# Swaps in a minibinder against a Haemophilus influenzae LuxR-type domain

The target was the HTH LuxR-type domain of the nitrate/nitrite response regulator protein homolog from Haemophilus influenzae.

Target sequence: EDNPLDSLTDREMGVLRQIATGLSNKQIAAQLFISEETVKVHIRNLLRKLNVHSRVAATVLFFEQN

Starting binder: MSIFIRMFLSLSYKEQVEIIVRIMMKRNKFSKKELTDWLFDDFEDYLDEKGKKISKKVRKEFRKAAKAFVKGDISLDTFADFLESLLQ

The predicted pose of the binder on its target:
């Protein structure tokens, strides 16, 4: 229970993984076959769950665990 | 939470940007252009969380600074300073 990434749904983790590879919201949307608005919702949710305010910080957390 | 993560989260936005750009460039995941597009999305999301929208003026200024960074006319340090100033 020490890994903060464990709180993410499969979709949220998929979005975070794509963020960490350098994809923009538009590219993530295309890759996952969802709208940009849906991508933004996932990002807002994952940032809240990780208790960070930006994808920069979320990406560092991702790299630390991977 | 590791000591590195705690230290990272305590840093200014400028410092966080400088570190992440260096990490991403070292891992060979981004061109400078892709990094600036990625950072713009981050900046927009950050402002959205604060209930703010990026004005046309701010978007234009961001785009101008990003082009200069990609060309090598300004350093990462200068670009990160600029991004932080837009948050003020």
């Amino acid at each position: 229970e020490d890994n903060p990434l464990d709180s993410l749904t499969d979709r949220e983790m998929g979005v975070l993984r794509q963020i960490a590879t350098g994809l923009s919201n538009k590219q993530i949307a295309a890759q996952l076959f969802i709208s940009e608005e849906t991508v933004k919702v996932h990002i807002r949710n994952l940032l809240r769950k990780l208790n960070v305010h930006s994808r920069v910080a979320a990406t560092v957390l991702f790299f630390e665990q991977n | 939470m590791s000591i590195f993560i705690r230290m990272f989260l305590s840093l200014s936005y400028k410092e966080q940007v400088e570190i992440i750009v260096r990490i991403m460039m070292k891992r060979n995941k981004f061109s400078k252009k892709e990094l600036t597009d990625w950072l713009f999305d981050d900046f927009e999301d950050y402002l959205d969380e604060k209930g703010k929208k990026i004005s046309k003026k701010v978007r234009k200024e961001f785009r101008k600074a990003a082009k200069a960074f990609v060309k090598g006319d300004i350093s990462l340090d200068t670009f990160a300073d600029f991004l932080e100033s837009l948050l003020q």

All structures and outcomes were computed rather than measured, with each swap's effect inferred from the predicted interface.

## Step 1: Phe8Ile/Gln16Tyr

In our computational screen, Phe8Ile/Gln16Tyr was predicted to weaken binding greatly. The starting design remained the template, the best design so far.

Binder Phe8, in helix 1, had rested on target Val56, Ala57 and Val60, while Gln16, in helix 2, only grazed Val56. The variant could not be placed reliably on the target. Isoleucine may have covered this hydrophobic patch poorly, or tyrosine may have crowded it.

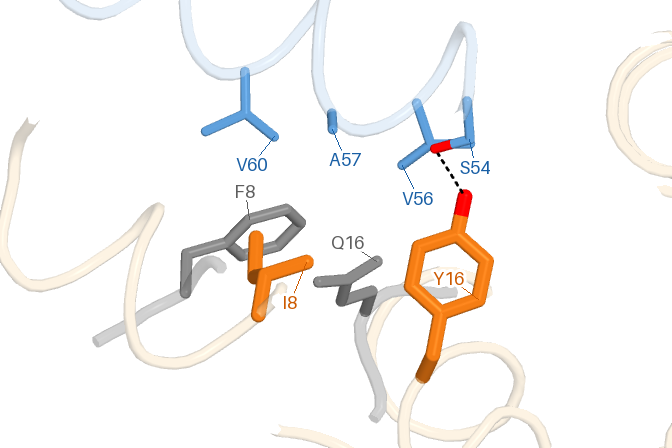
Phe8Ile/Gln16Tyr beside target Val56, Ala57 and Val60, with old side chains in gray, new ones in orange and target residues in blue. Dashes in these pictures mark polar contacts in a single prediction; some don't hold up in repeat predictions, and the text doesn't count them.

## Step 2: Ile23Phe

With Ile23Phe, the predicted interaction with the target was essentially unaffected, and the template stayed.

Both side chains at this helix 2 position leaned against target Phe63. Elsewhere, binder Phe8 lost touch with target Ala57, and binder Met24 with Phe63. Any benefit from pairing aromatic rings may have been offset by these losses.

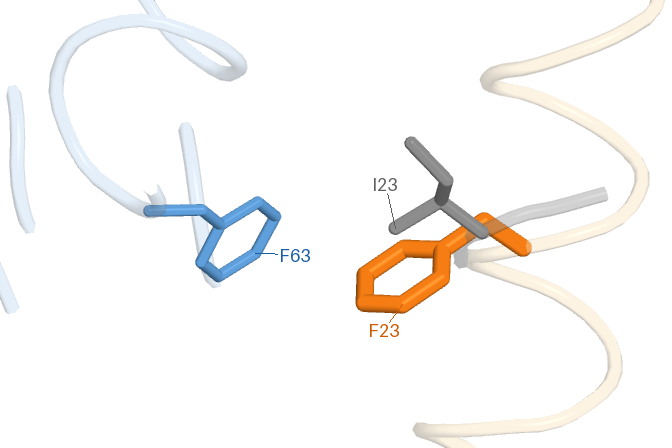
Ile23Phe beside target Phe63.

## Step 3: Phe30His

Carrying Phe30His, the binder was expected to bind about as well as the template, so the swap was dropped.

Binder Phe30, in the loop before helix 3, lay over target Thr21 and Gly22. Histidine kept that coverage and added a hydrogen bond to the Thr21 backbone, while binder Asp41 reached target Ser24. A polar group must give up water to form such a bond, which may explain the lack of gain.

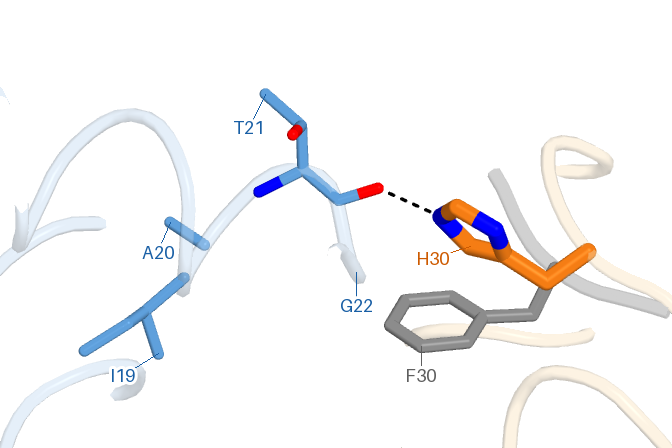
Phe30His beside target Thr21 and Gly22.

## Step 4: Lys29Val

The takeaway for Lys29Val was that predicted binding held steady. The template was unchanged.

In the same binder loop, Lys29 had only brushed target Thr21. Valine settled against it, and binder Ile20 gained contact with target Phe63. Valine suits threonine's methyl group, but the extra contact apparently counted for little.

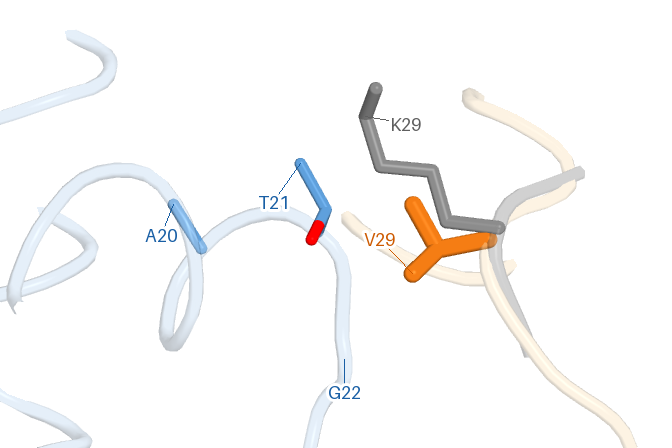
Lys29Val beside target Ala20, Thr21 and Gly22.

## Step 5: Phe30Thr/Trp38Gln

Applied to this binder, Phe30Thr/Trp38Gln was predicted to be highly detrimental to binding, and it was discarded.

Binder Trp38, in helix 3, had spread across target Ile19, Gly22, Leu23, Arg55 and Val56 and hydrogen-bonded to the Ile19 backbone. Phe30 had covered neighbouring Thr21 and Gly22. With both rings gone, no dependable bound arrangement emerged. Glutamine probably could not fill tryptophan's largely hydrophobic site, although threonine may have shared the blame.

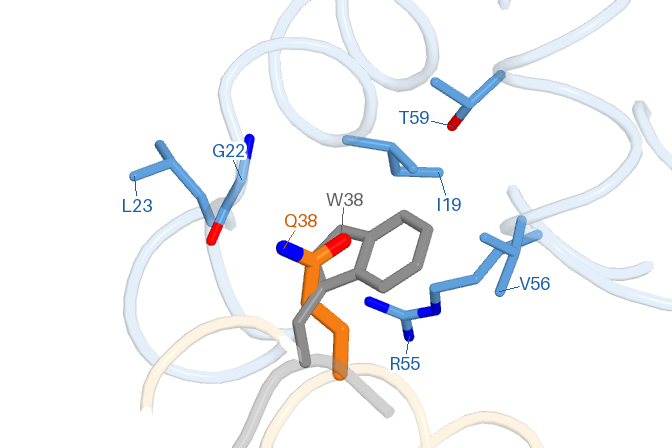
Trp38Gln beside target Ile19, Gly22, Leu23, Arg55 and Val56.

## Step 6: Asp42Gly

In the computation, Asp42Gly was predicted to strengthen binding, and the variant became the template.

Binder Asp42, in helix 3, had pressed against target Arg55 and Val56 and hydrogen-bonded to their backbone. Glycine made only glancing contact with Arg55, but binder Asp41 gained contact with target Ser24, and binder Asp45 with target Ile43. Removing the side chain may have let the helix seat better, or spared the cost of burying a charge. Hydrogen bonds alone were a poor guide to this residue's worth.

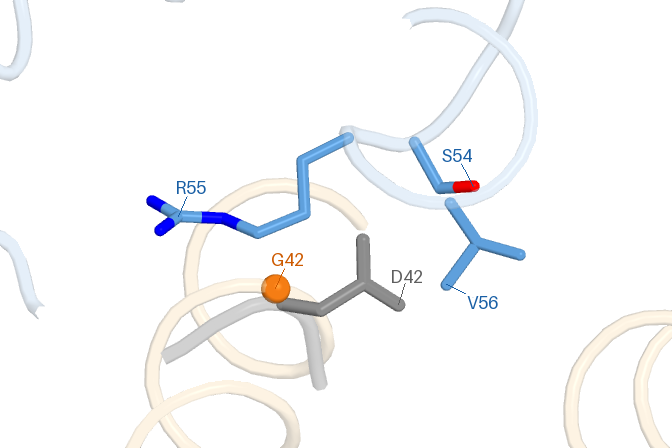
Asp42Gly beside target Ser54, Arg55 and Val56.

## Step 7: Trp38Gln/Asp45Trp

With Trp38Gln/Asp45Trp, the modelled interaction was strongly disfavoured. The Gly42 template stayed.

Binder Trp38 had by now extended its reach to target Thr59. Further along helix 3, Asp45 had touched target Ile43 and formed a salt bridge with Arg55. The variant's position on the target was too uncertain to give contacts. Trp38Gln had now featured in two large setbacks, which pointed to the lost ring, but replacing an arginine's acidic partner with a bulky neutral residue could also have hurt.

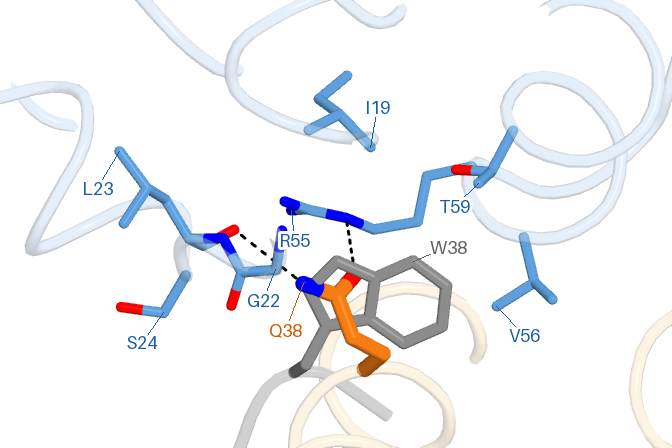
Trp38Gln beside target Ile19, Leu23, Arg55, Val56 and Thr59.

## Step 8: Asp41Gly/Glu49Asp

Carrying Asp41Gly/Glu49Asp, the binder was predicted to bind much like the template, and neither swap was kept.

On helix 3, binder Asp41 had touched target Ser24 and Asn25 and hydrogen-bonded to the Asn25 backbone. Glycine instead bonded to target Arg55 through its own backbone. The shorter Asp49 kept glutamate's hydrogen bond to target His53 and also nestled against that residue. Binder Asp45 left target Ile43 for Leu47, Ser54 and a hydrogen bond to the Arg55 backbone. The gains and losses seemed to balance.

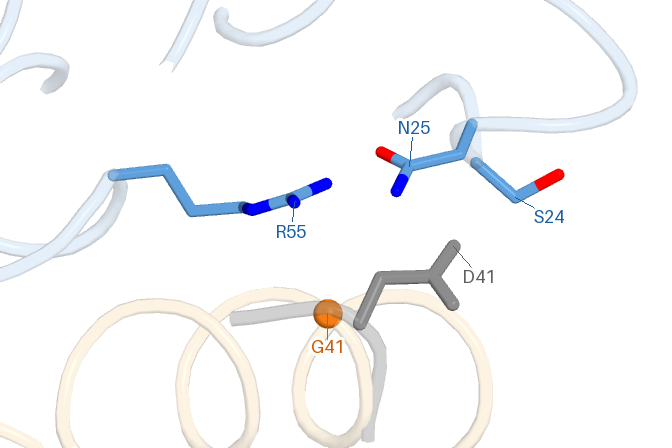
Asp41Gly beside target Ser24, Asn25 and Arg55.

## Step 9: Ile5Leu

For Ile5Leu, the upshot was no real change in predicted binding, so the template stood.

Binder Ile5, in helix 1, had met target Val60, Leu61 and Glu64. Leucine retained only Leu61, while binder Tyr46 picked up target Ser54. The exact shape of this hydrophobic side chain appeared to matter little.

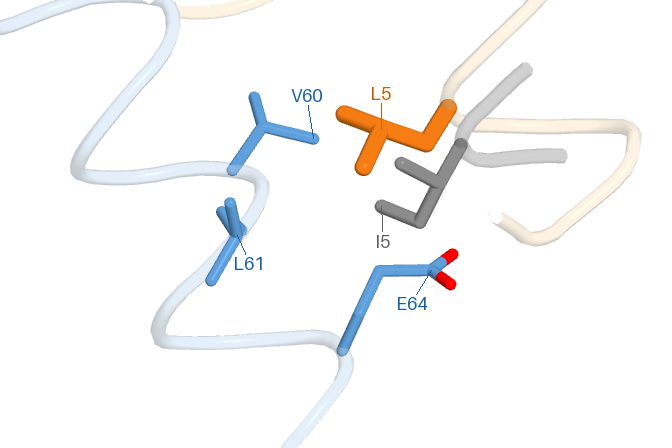
Ile5Leu beside target Val60, Leu61 and Glu64.

## Step 10: Glu34Gln/Glu49Ser

Applied to the template, Glu34Gln/Glu49Ser was predicted to be beneficial for binding, and both swaps were carried forward.

Binder Glu34, early in helix 3, had lacked a consistent partner, and glutamine just reached target Gly22. Ser49 preserved the hydrogen bond to target His53 and sat closer against it. Binder Asp45 shifted as in step 8, where that rearrangement had brought no net gain. Removing two negative charges from an acid-rich helix may have helped, but neither swap was tested alone.

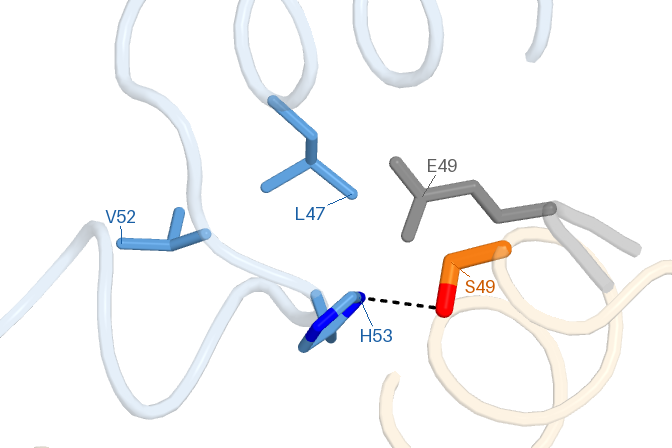
Glu49Ser beside target Leu47, Val52 and His53.

## Step 11: Trp38Phe/Asp41Glu/Phe82Lys

In our screen, Trp38Phe/Asp41Glu/Phe82Lys was predicted to strengthen binding. All three swaps entered the template.

Binder Phe38 gave up tryptophan's hydrogen bond and its contacts with target Gly22 and Leu23, but still covered Ile19, Arg55, Val56 and Thr59. This suggested that a hydrophobic ring mattered more than the bond. Asp41 had by then acquired a salt bridge with target Arg55. The longer Glu41 kept that bridge and the Asn25 backbone bond, and also reached Ser24. Position 82, in helix 5, had no lasting target contact before or after.

Elsewhere, binder Asp48 met target Arg44, while binder Phe8, Tyr46 and Lys50 lost touch with target Val56, Ser54 and His53, respectively. The gain could not be assigned to any one swap.

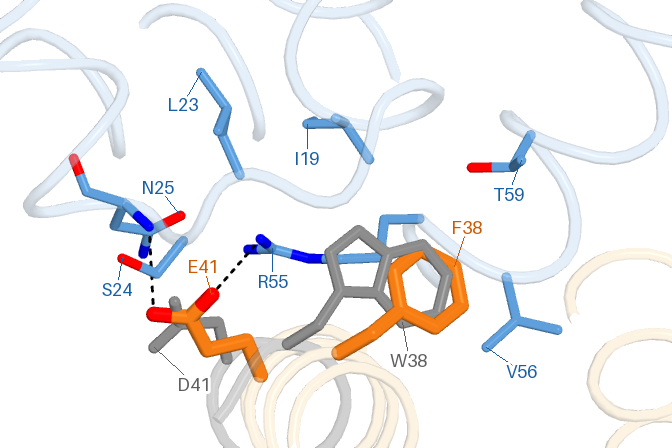
Trp38Phe/Asp41Glu beside target Ile19, Ser24, Asn25, Arg55, Val56 and Thr59.

## Step 12: Phe30Gln

With Phe30Gln, the computed interaction was largely unaffected, and phenylalanine stayed.

Glutamine traded the ring's coverage of target Thr21 and Gly22 for a hydrogen bond to the Thr21 backbone. Binder Asn28 gained a bond to the target Ala20 backbone, and binder Phe38 lost contact with target Ile19. Together with step 3, this suggested that the loop could use either a ring or a hydrogen bond here.

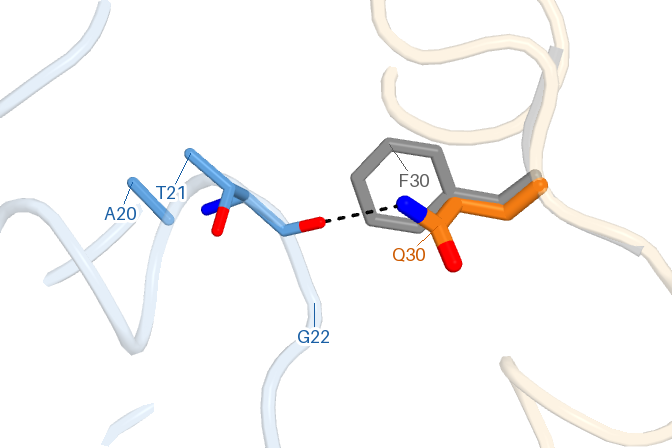
Phe30Gln beside target Ala20, Thr21 and Gly22.

## Step 13: Gln16Glu/Ser49Glu

Carrying Gln16Glu/Ser49Glu, the binder was expected to bind far worse than the template, and the pair was dropped.

Binder Gln16 had skimmed target Val56, whereas Glu16 lay against Ala57. Glu49 kept serine's contacts with target His53. Binder Tyr13 gained Val56, but helix 1 loosened: Phe4 lost target Val60, and Ile5 lost Val60 and Glu64. A charge beside the hydrophobic patch was a plausible cause, since earlier templates had tolerated Glu49. However, restoring that glutamate may also have undone part of the gain from step 10.

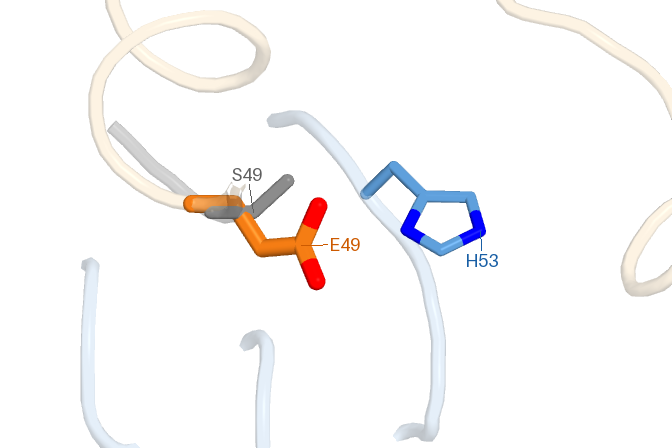
Ser49Glu beside target His53.

## Step 14: Phe4Ser/Ser49Asn

The takeaway for Phe4Ser/Ser49Asn was that predicted binding stayed level. The template was retained.

Binder Phe4, in helix 1, had rested on target Val60, while serine only brushed Val60 and Glu64. Asn49 stayed against target His53 without the hydrogen bond, and binder Asp48 lost target Arg44. Neither the Phe4 ring nor the His53 bond appeared essential.

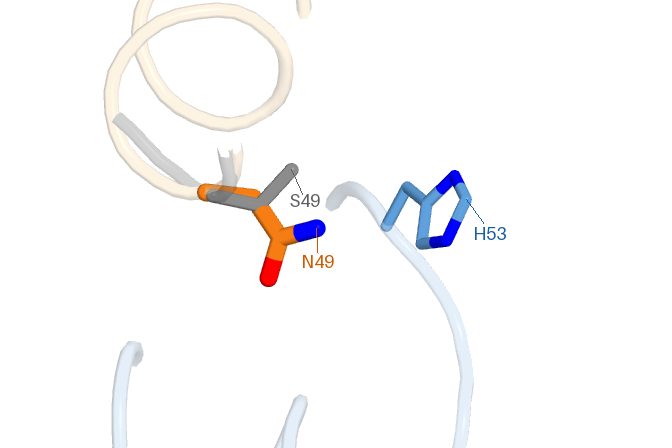
Ser49Asn beside target His53.

## Step 15: Asn28Phe/Phe38Ser/Gly42Gln

Applied to this binder, Asn28Phe/Phe38Ser/Gly42Gln was predicted to be very damaging to binding, and it was not kept.

Binder Asn28, in the loop, had lightly touched target Ala20 and Phe63. Phe38 had covered target Ile19, Arg55, Val56 and Thr59, and Gly42 had sat just within reach of Ser54 and Arg55. The variant yielded no trustworthy binding geometry. Serine probably left the aromatic site empty, and glutamine restored bulk where removing it had helped. Neither effect could be separated from that of Phe28.

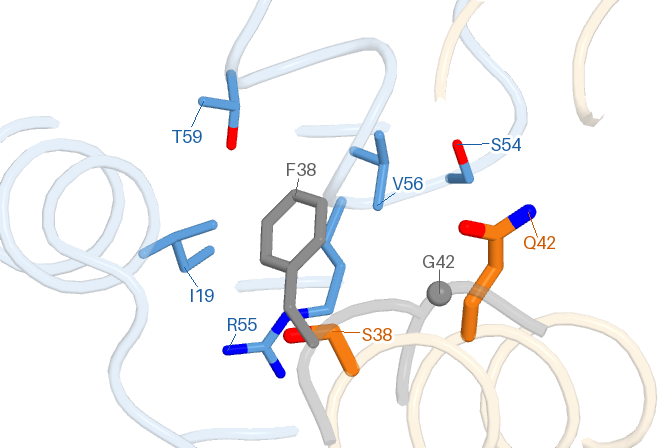
Phe38Ser/Gly42Gln beside target Ile19, Ser54, Arg55, Val56 and Thr59.

## Step 16: Val58Thr

In the computation, Val58Thr was predicted to strengthen binding, and the variant became the template.

Neither residue at this helix 4 position of the binder made consistent contact with the target. Elsewhere, binder Tyr13 and Val17 gained target Val56, and binder Phe4 gained target Glu64. Binder Ile5 lost target Val60, and binder Asp48 lost target Arg44. A subtle shift of the binder's helices was possible, but the contacts did not explain the gain.

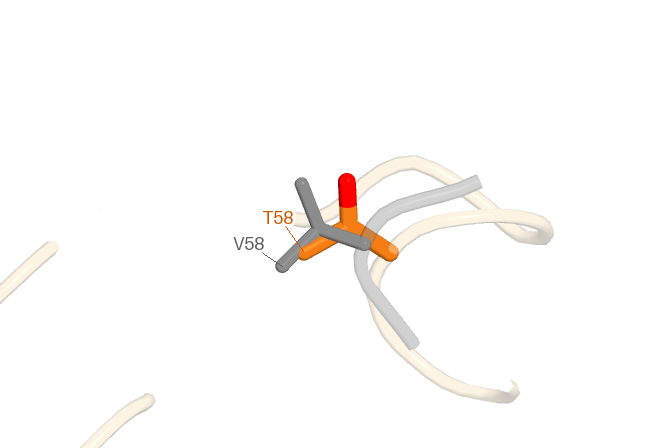
Val58Thr, with no target residue close enough to be drawn.

## The best design

The step 16 variant was the best overall, with a confidently modelled interface and far better predicted binding than the start. It carried Glu34Gln/Trp38Phe/Asp41Glu/Asp42Gly/Glu49Ser/Val58Thr/Phe82Lys.

Final binder: MSIFIRMFLSLSYKEQVEIIVRIMMKRNKFSKKQLTDFLFEGFEDYLDSKGKKISKKTRKEFRKAAKAFVKGDISLDTFADKLESLLQ

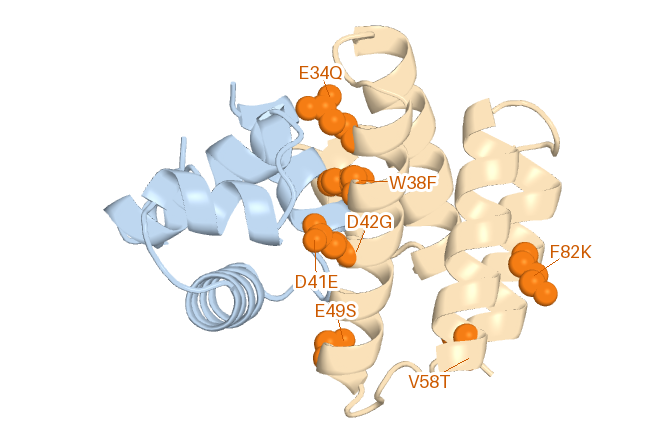
The final complex, with the target in pale blue, the binder in pale orange and side chains that differ from the start as orange spheres.

## What this target wants

The predictions favoured hydrophobic cover for the target helix bearing Val56, Ala57, Thr59, Val60, Leu61 and Phe63, supplied chiefly by binder Ile5, Phe8, Ile20 and Ile23. They also favoured an aromatic ring at binder position 38, against target Ile19, Arg55, Val56 and Thr59. Both tryptophan and phenylalanine served there.

Around target Arg55, the favoured arrangement was glycine at binder position 42, flanked by acidic Glu41 and Asp45, which formed salt bridges to the arginine. Glycine was the only direct interface swap predicted to help on its own. Neutral polar residues at binder positions 34 and 49, facing target Gly22 and His53, were favoured as a pair. Binder positions 4, 5, 23, 29 and 30 tolerated some variety.

The predictions argued most consistently against a polar replacement for the ring at binder position 38. They also cautioned against shrinking Phe8, putting bulk or negative charge at 16, restoring a large side chain at 42, or replacing Asp45 with tryptophan. Each of these warnings came from combined swaps, so individual blame remained an inference.